# A minibinder against a putative restriction endonuclease from Thermoflexibacter ruber

A phenylalanine on a short helical turn was the landmark of this site on the target, a putative restriction endonuclease from Thermoflexibacter ruber (possibly a single domain of it). Around it lay a proline-containing loop, another helix and several strands. The structures and all effects on binding described here were a prediction model's informed guesses, not measurements.

Target sequence: MHYRDEFSVLPQLSLELSGEKIIPDISIFPLMEYNWLFDEVRLTQPPLIVIEILSPKQSIDDLTDKISIYLNSGVKSYWVVIPTFKTIHIIYGNKQTATFLSGKIKDPATGVEIDMDEIFR

Starting binder, 76 residues: MTVEELDRLFDRLLDLMERNGIRIDSEEELRFIFDFGRILAELNGISDEEFFEVFRRFFRRLERRFGLPFFRFFRR

This is the structural model for those sequences.
């Protein structure tokens, strides 16, 4: 993961946010010790960033609900990544959006930066 | 994001699909694009009517570029 120097990046982490059990593809937290993963506090603490990877063959009926759950629970940014189309859509704050098709992404809510060329090689 | 920006996003999607050899071969994929685009439009205060016109334009361009058969889906 590109962010191991500054953040803890946890794939397939089981969360409970606003009473909802949810498992994002990727959860990004402030840098923490590995054994913190088994702490009950971790399960209820919102990540800074949640990233979900979508395929065009998936149903997205639950996407609107997920947006509300993540943002109302304190997640700063929800990244929706569609590799087939090489797009990244960041939903943040009061359901504001930023869409990236190329180049370097800067997450408006957290300042996290990533090069899309490194993601979609 | 304005409705004009959404229209340009669809144009850029077509360009990306062409460059990467991506083809929409199923109703599932077209439905995904419609559903995701509609959610994006809603988040940005773009009306369903405005979105539908943008999507119809996208669909006609998709047919021209990729030779897709007529889909009843575009009449939504």

The binder met the target mainly through its first two helices and the loop between them. Helix 1 lay along target Phe85, Lys86, Thr99 and Leu101, while helix 2 ran from target Pro56 across Ile60 and Leu63 to Thr97. Each candidate was made from, and compared with, the best design at that point, called the baseline.

## Around target Phe85

With L16M and M17L in helix 1, predicted binding went up. Binder Leu16 had only grazed target Phe85 and Leu101, whereas the longer, more flexible Met16 lay against target Lys86. Position 17 kept its contact with Phe85. Binder Ile22 also reached Lys86 and Ile24 reached Phe85, although Leu13 slipped off that ring, and binder Asp35 no longer sat near the like-charged target Asp61. Neither mutation could be credited alone, and both were carried forward.

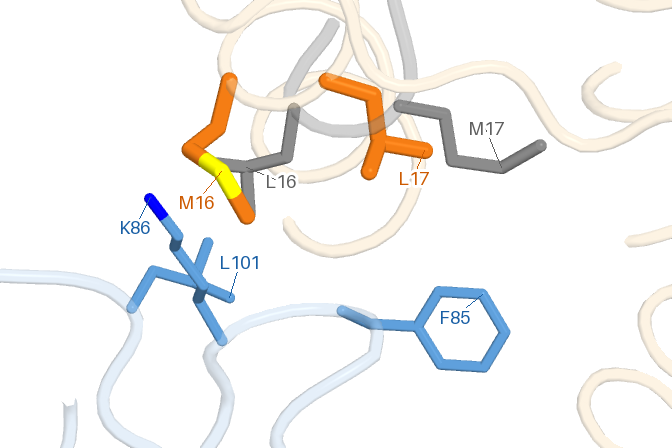
L16M and M17L beside target Phe85, Lys86 and Leu101, with old side chains gray, new ones orange and target residues blue. Here and below, any dashes link polar atoms that lie close in one sampled model; some don't hold up in repeat predictions, and the text doesn't count them.

The candidate with E29D and F32Y in helix 2 was predicted to bind far more weakly than the baseline. Binder Phe32 had filled a largely nonpolar pocket formed by target Leu54, Ser55, Pro56, Ile60, Ile82 and Phe85. Tyr32 lost Ile60 and Phe85 and met Pro83 and Thr84 instead, while position 29 traded Pro56 for Phe85 and the whole pose shifted. The added hydroxyl may have fitted poorly, but the shorter acid could also have contributed.

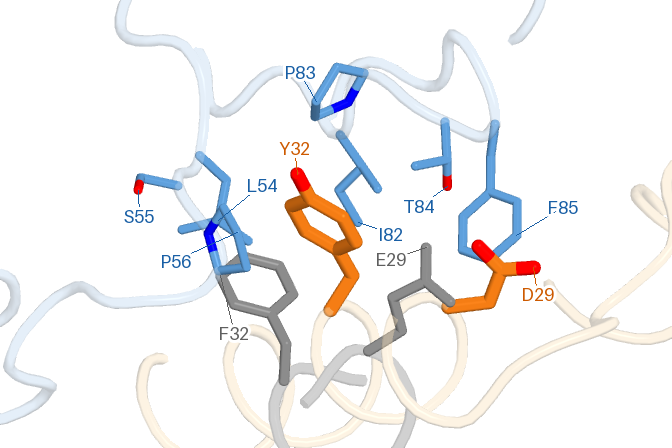
F32Y and E29D with target Leu54, Ser55, Pro56, Ile82, Pro83, Thr84 and Phe85.

I33L, in helix 2, was classed as affinity-enhancing in the prediction. Both side chains rested on target Phe85, so the contacts did not explain the gain. Leucine generally suits a helix better than isoleucine, which may have helped in this background. Leu33 joined the baseline.

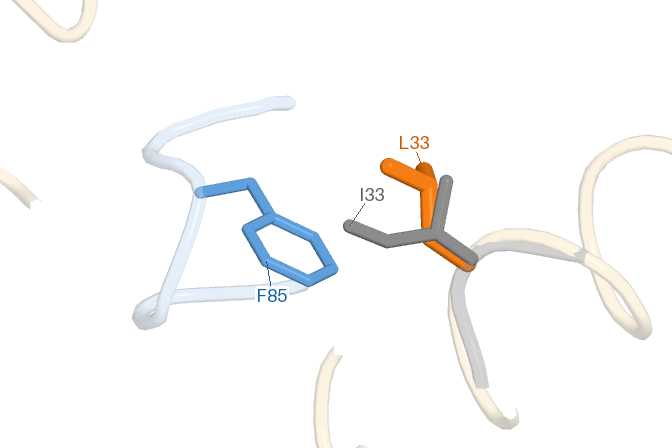
I33L next to target Phe85.

When L17E and F32Y were applied, predicted binding fell sharply. The complex could not be placed with confidence, so there were no new contacts to interpret. Binder Leu17 and Phe32 had both touched target Phe85, and adding a charge and a hydroxyl around that ring plausibly spoiled a nonpolar patch.

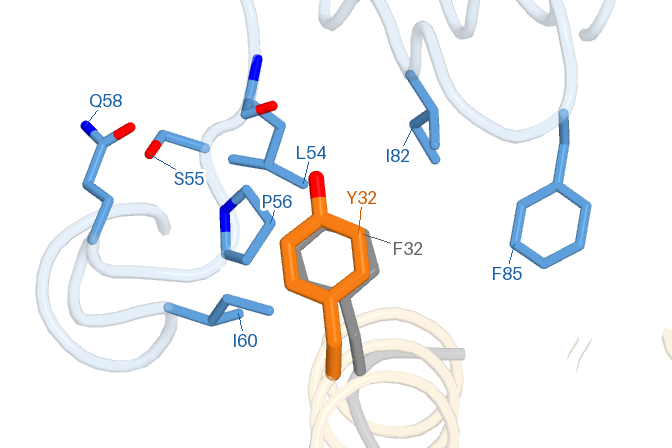
F32Y with target Leu54, Ser55, Pro56, Gln58, Ile60, Ile82 and Phe85.

## Helix 2 and the edges of the interface

For I39W, in helix 2, predicted binding remained about level with the baseline. Binder Ile39 had covered target Ile60 and Leu63. The indole kept these, extended to Ile67 and Ile91, and formed a hydrogen bond with Thr64. There was evidently room for a large ring, but the wider contact brought no clear benefit and Ile39 was retained.

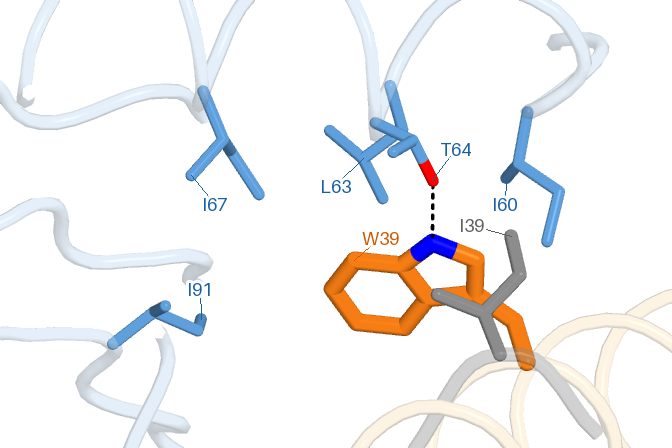
I39W among target Ile60, Leu63, Thr64, Ile67 and Ile91.

With M1L at the binder's N terminus, the target was predicted to be engaged less well than by the baseline. Met1 had only brushed target Thr97, and Leu1 made no lasting contact. So small a change at the interface did not readily account for the decline.

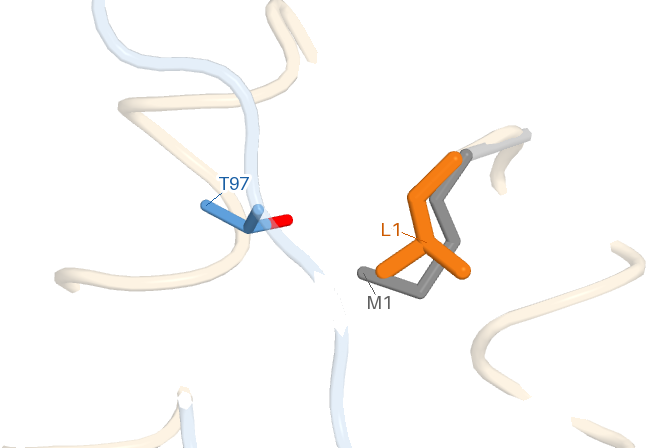
M1L near target Thr97.

What I22E in the connecting loop and F36I in helix 2 did to predicted binding was to lower it greatly. Binder Glu22 replaced a nonpolar contact with target Lys86 by a salt bridge. Phe36, however, had spanned target Ile60, Leu63, Val80, Ile82 and His89, and the smaller Ile36 held only Ile60 and Ile82. Binder Leu40 and Leu43 also left target Thr97, and Met16 left Lys86. An underfilled hollow was a likely cause, though the mutations were not separated, and the salt bridge did not rescue the pair.

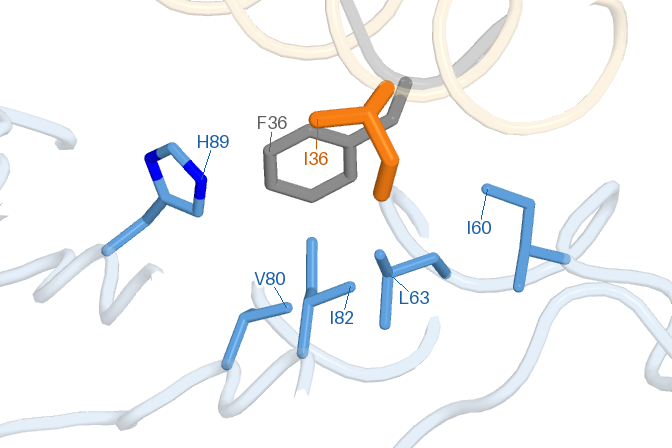
F36I with target Ile60, Leu63, Val80, Ile82 and His89.

The candidate carrying F32V and L43D, both in helix 2, was expected to bind much more weakly than the baseline. No reliable pose emerged. Valine was probably too short for the pocket that binder Phe32 had filled. Aspartate, meanwhile, put a charge where binder Leu43 had lain against target Ile67, Lys95 and Thr97. Either could have undermined the interface.

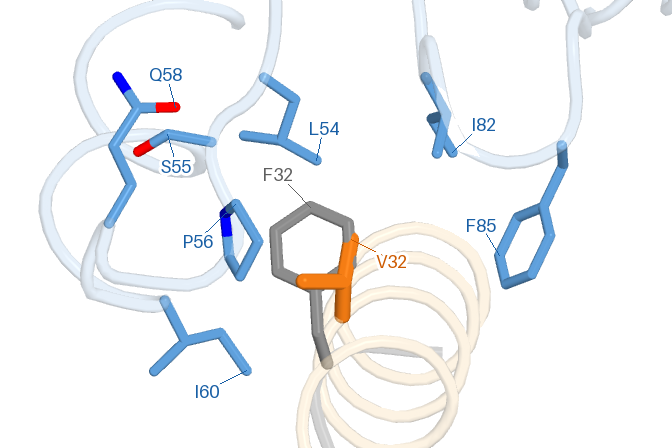
F32V with target Leu54, Ser55, Pro56, Gln58, Ile60, Ile82 and Phe85.

M1I with F32E fell into the strongly affinity-reducing class of predictions. Here too the binder's placement was uncertain. Burying a carboxylate among target Leu54, Ile82 and Phe85 would be costly, which made Glu32 a natural suspect, but the terminal mutation could not be cleared, given the earlier result with M1L.

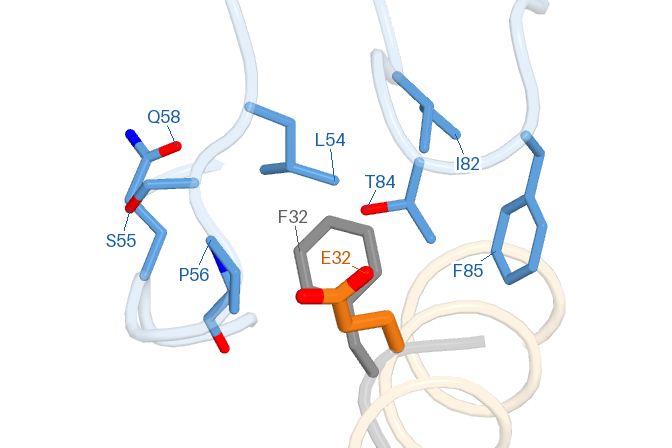
F32E with target Leu54, Ser55, Pro56, Gln58, Ile82, Thr84 and Phe85.

Once L33Q was introduced into helix 2, modelled binding went down. Binder Leu33 had sat against target Phe85, whereas Gln33 hardly reached it, and binder Glu28 lost its contact with target Pro56. Glutamine is comfortable in helices, so the loss pointed to a need for a nonpolar side chain beside the ring.

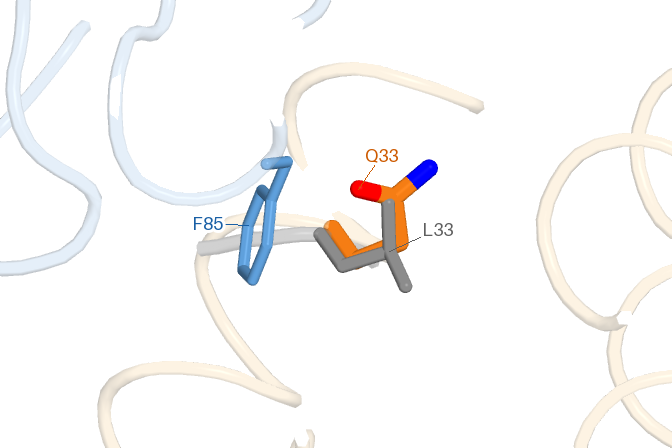
L33Q next to target Phe85.

For M1W, predicted binding deteriorated greatly relative to the baseline. Binder Trp1 settled on target Thr97, which Met1 had merely skimmed. At the same time binder Leu40 and Leu43 lost Thr97, Leu40 moved to target His89 and Ile91, and binder Asp35 left target Ile60. The bulky ring seemed to gain its contact at the expense of helix 2.

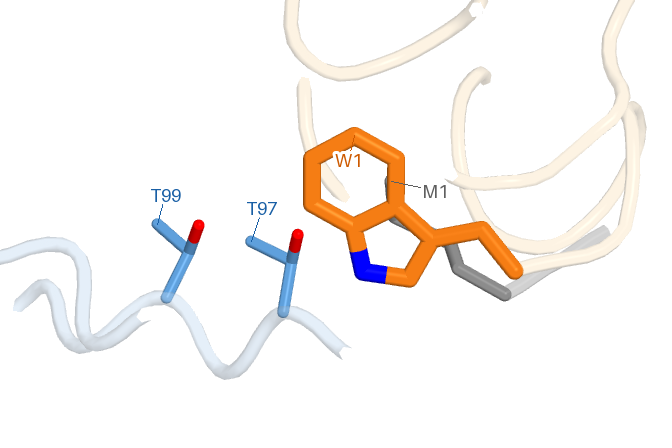
M1W near target Thr97 and Thr99.

## Helix 1 and the connecting loop

With R12F in helix 1, the modelled binder engaged the target far less well than the baseline did. Binder Arg12 had lain along target Leu101, but Phe12 sat on Thr99. Binder Met16 moved from target Lys86 to Leu101, Leu9 lost Leu101, and Leu43 lost Thr97 as Met1 gained it. Arginine can offer a nonpolar stem while keeping its charge in water, and a rigid ring apparently could not fill that role without disturbing its neighbours.

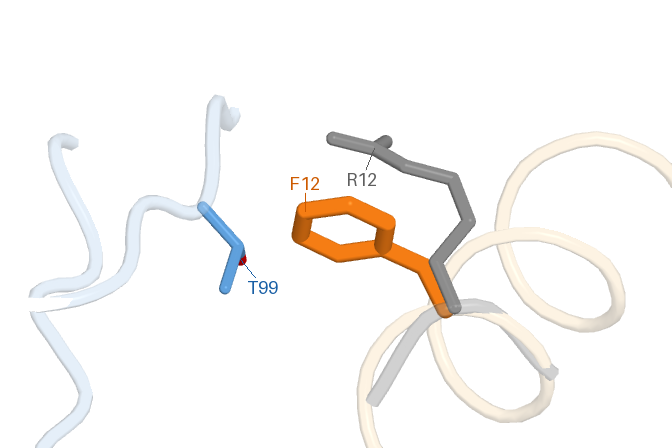
R12F near target Thr99, with the old binder laid onto the new pose.

The effect of L13F and M16H, both in helix 1, was a rise in predicted binding. Binder Leu13 had been only loosely in touch with the target, while the larger Phe13 lay against target Phe85 and Thr87. Met16 had simply rested on target Lys86. His16 kept that contact, added Leu101, and hydrogen-bonded to the backbone of Phe85, Lys86 and Leu101, probably because its compact ring carries polar nitrogens that methionine lacks.

Binder Asn20 gained target Lys86 and Ile22 gained Phe85, while Leu17 lost Phe85 and Leu9 lost Leu101. Better filling and backbone bonding could each have contributed, and the pair entered the baseline together.

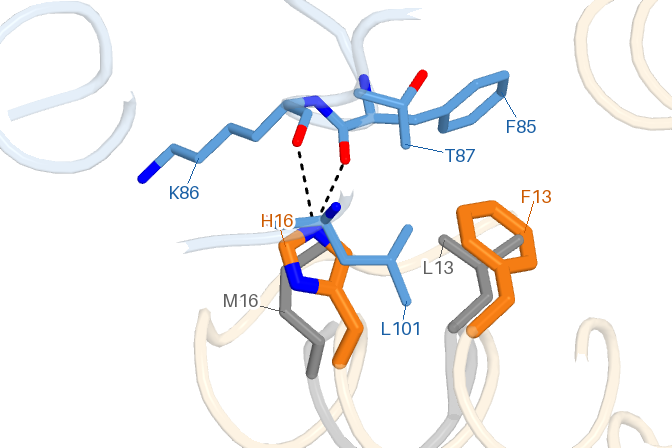
M16H and L13F with target Phe85, Lys86, Thr87 and Leu101.

The candidate with I24E in the loop and D35M in helix 2 was predicted to bind far more weakly than the baseline. Binder Ile24 had touched target Phe85 and Asp35 had touched Ile60, but neither replacement held a stable contact. The pose moved, separating binder Phe13 from target Thr87 and Leu9 from Thr99, and breaking the bond from His16 to the Phe85 backbone. A charge in the nonpolar rim around Phe85 was a plausible cause, although Met35 was never tested alone.

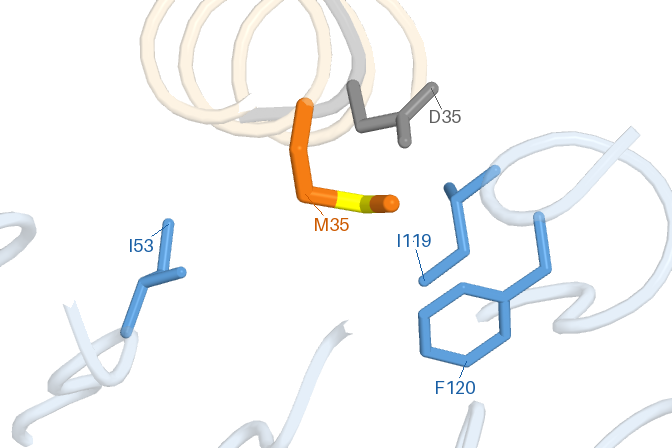
D35M with target Ile53, Ile119 and Phe120, with the old binder laid onto the new pose.

## The pocket beside target Pro56 and the Phe85–Leu101 surface

F32R, in helix 2, was computed to be affinity-reducing. Binder Arg32 formed hydrogen bonds with the backbone of target Ser55 and Gln58 and stayed against Pro56, but gave up the contacts of Phe32 with Leu54, Ile60, Ile82 and Phe85. Binder Glu28 also came away from target Pro56 and Lys57, and Asn20 from Lys86. Polar bonds at the pocket's rim apparently did not make up for leaving its interior unfilled.

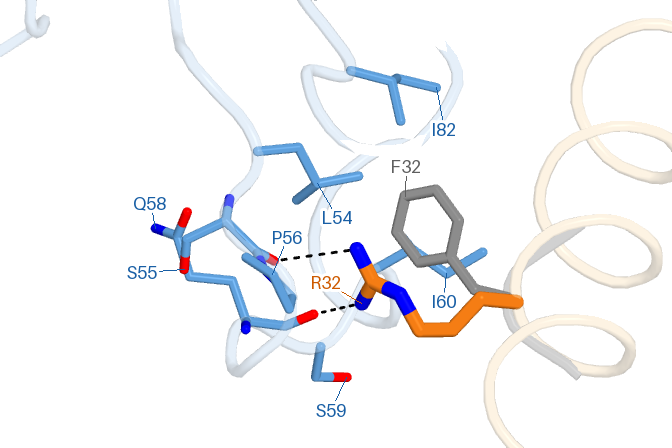
F32R with target Leu54, Ser55, Pro56, Gln58, Ser59, Ile60 and Ile82.

When L17W in helix 1 was combined with F32Y, predicted binding dropped steeply. Binder Trp17 lay on target Phe85 and bonded to its backbone, where Leu17 had been only marginally in contact. Tyr32 bonded to the backbone of target Ser55 but lost Leu54 and Ile82. Binder Phe13 moved off Phe85 toward target His89, Thr99 and Leu101, Ile22 also left Phe85, and His16 lost its bond to Leu101. The indole may have crowded its neighbours, and the hydroxyl may have kept ring 32 from seating fully.

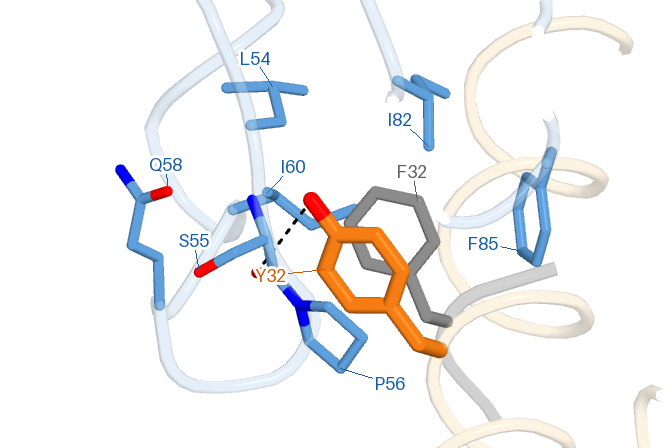
F32Y with target Leu54, Ser55, Pro56, Gln58, Ile60, Ile82 and Phe85.

For R12M and H16F in helix 1, predicted binding declined from the baseline. Binder Met12 still touched target Leu101, and Phe16 still lay against Lys86 and Leu101, but a phenyl ring could not make the backbone hydrogen bonds of His16. Binder Asn20 lost target Lys86, while Glu29 gained Thr84. The result was consistent with those bonds being useful, although removing the arginine might also have mattered.

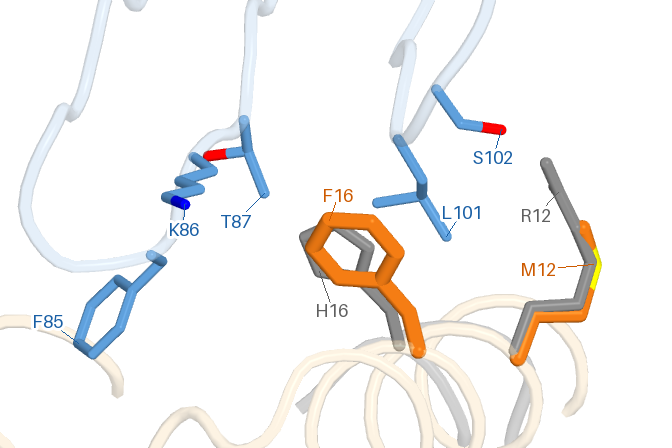
H16F and R12M with target Phe85, Lys86, Thr87, Leu101 and Ser102.

With F32M in place, the target was predicted to be engaged about as well as by the baseline. Binder Met32 kept target Ser55, Pro56, Ile82 and Phe85, and picked up Thr84 while losing Leu54 and Ile60. This suggested that the pocket needed nonpolar bulk and reach more than an aromatic ring as such. With no clear gain, Phe32 stayed.

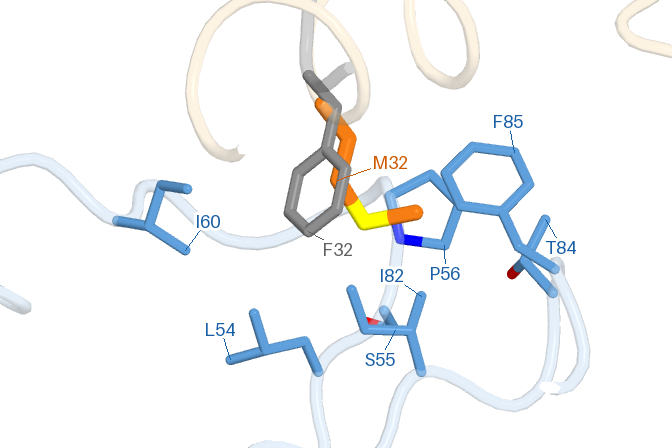
F32M with target Leu54, Ser55, Pro56, Ile60, Ile82, Thr84 and Phe85.

Under L33I, which restored the original helix 2 residue, predicted binding stayed roughly where it was. Both side chains touched target Phe85, and binder Glu29 gained that ring while Asn20 lost target Lys86. The earlier advantage of leucine did not reappear, so it may have depended on the surrounding residues, which had since changed. Leu33 was kept.

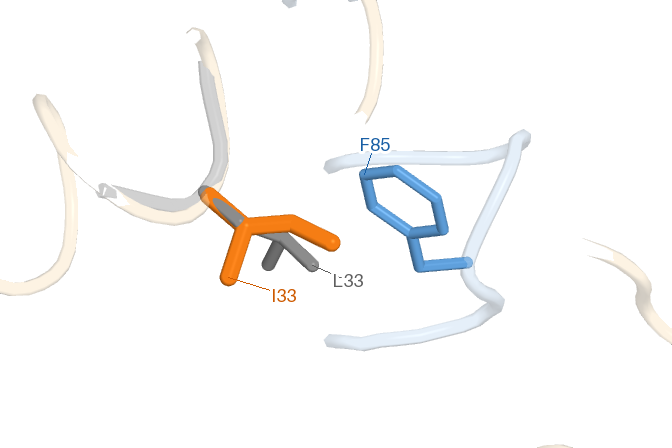
L33I next to target Phe85.

## The resulting complex

The best design overall was the baseline established by L13F and M16H. It differed from the start by L13F, L16H, M17L and I33L, had a confidently modelled interface, and was predicted to bind far better than the starting binder.

Final sequence: MTVEELDRLFDRFLDHLERNGIRIDSEEELRFLFDFGRILAELNGISDEEFFEVFRRFFRRLERRFGLPFFRFFRR

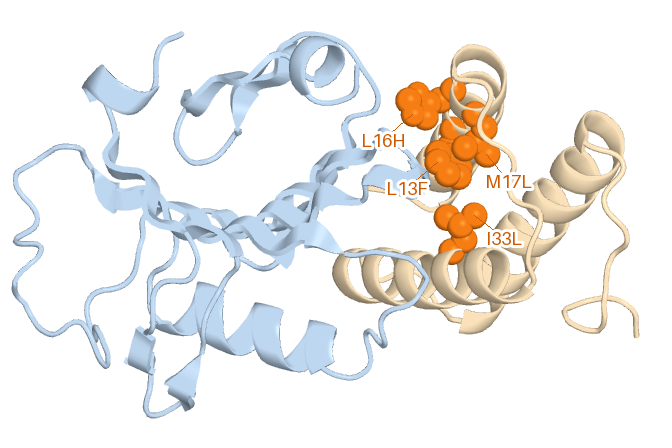
The whole final complex, with the target pale blue, the binder pale orange and the side chains that differ from the start as orange spheres.

## What the target wanted from a binder

The predictions favored a nonpolar collar around target Phe85, supplied by binder Phe13, Ile22, Ile24, Phe32 and leucine or isoleucine at 33. Position 32 needed a large hydrophobic side chain for the pocket beside target Pro56 and Ile82, with phenylalanine and methionine about equal. The favored design also kept Phe36 over target Ile60, Leu63, Val80, Ile82 and His89, and Leu43 and a hydrogen-bonding Asn44 at target Thr97. Position 39 accepted isoleucine or tryptophan.

Along helix 1, the predictions favored histidine at 16, bonding to the target backbone at Phe85, Lys86 and Leu101. It arrived together with Phe13, so their separate worth remained unknown. Arg12 and Met1 were best left alone.

The mutations to avoid on the strength of the predictions were arginine at 32, glutamine at 33, phenylalanine at 12, and leucine or tryptophan at 1. Tyrosine, valine or glutamate at 32, a smaller residue at 36, tryptophan at 17, and acids at 17, 22, 24 or 43 also fared badly, though only ever alongside another mutation. New hydrogen bonds or salt bridges did not pay off in the models when the nonpolar core lost contacts at the same time.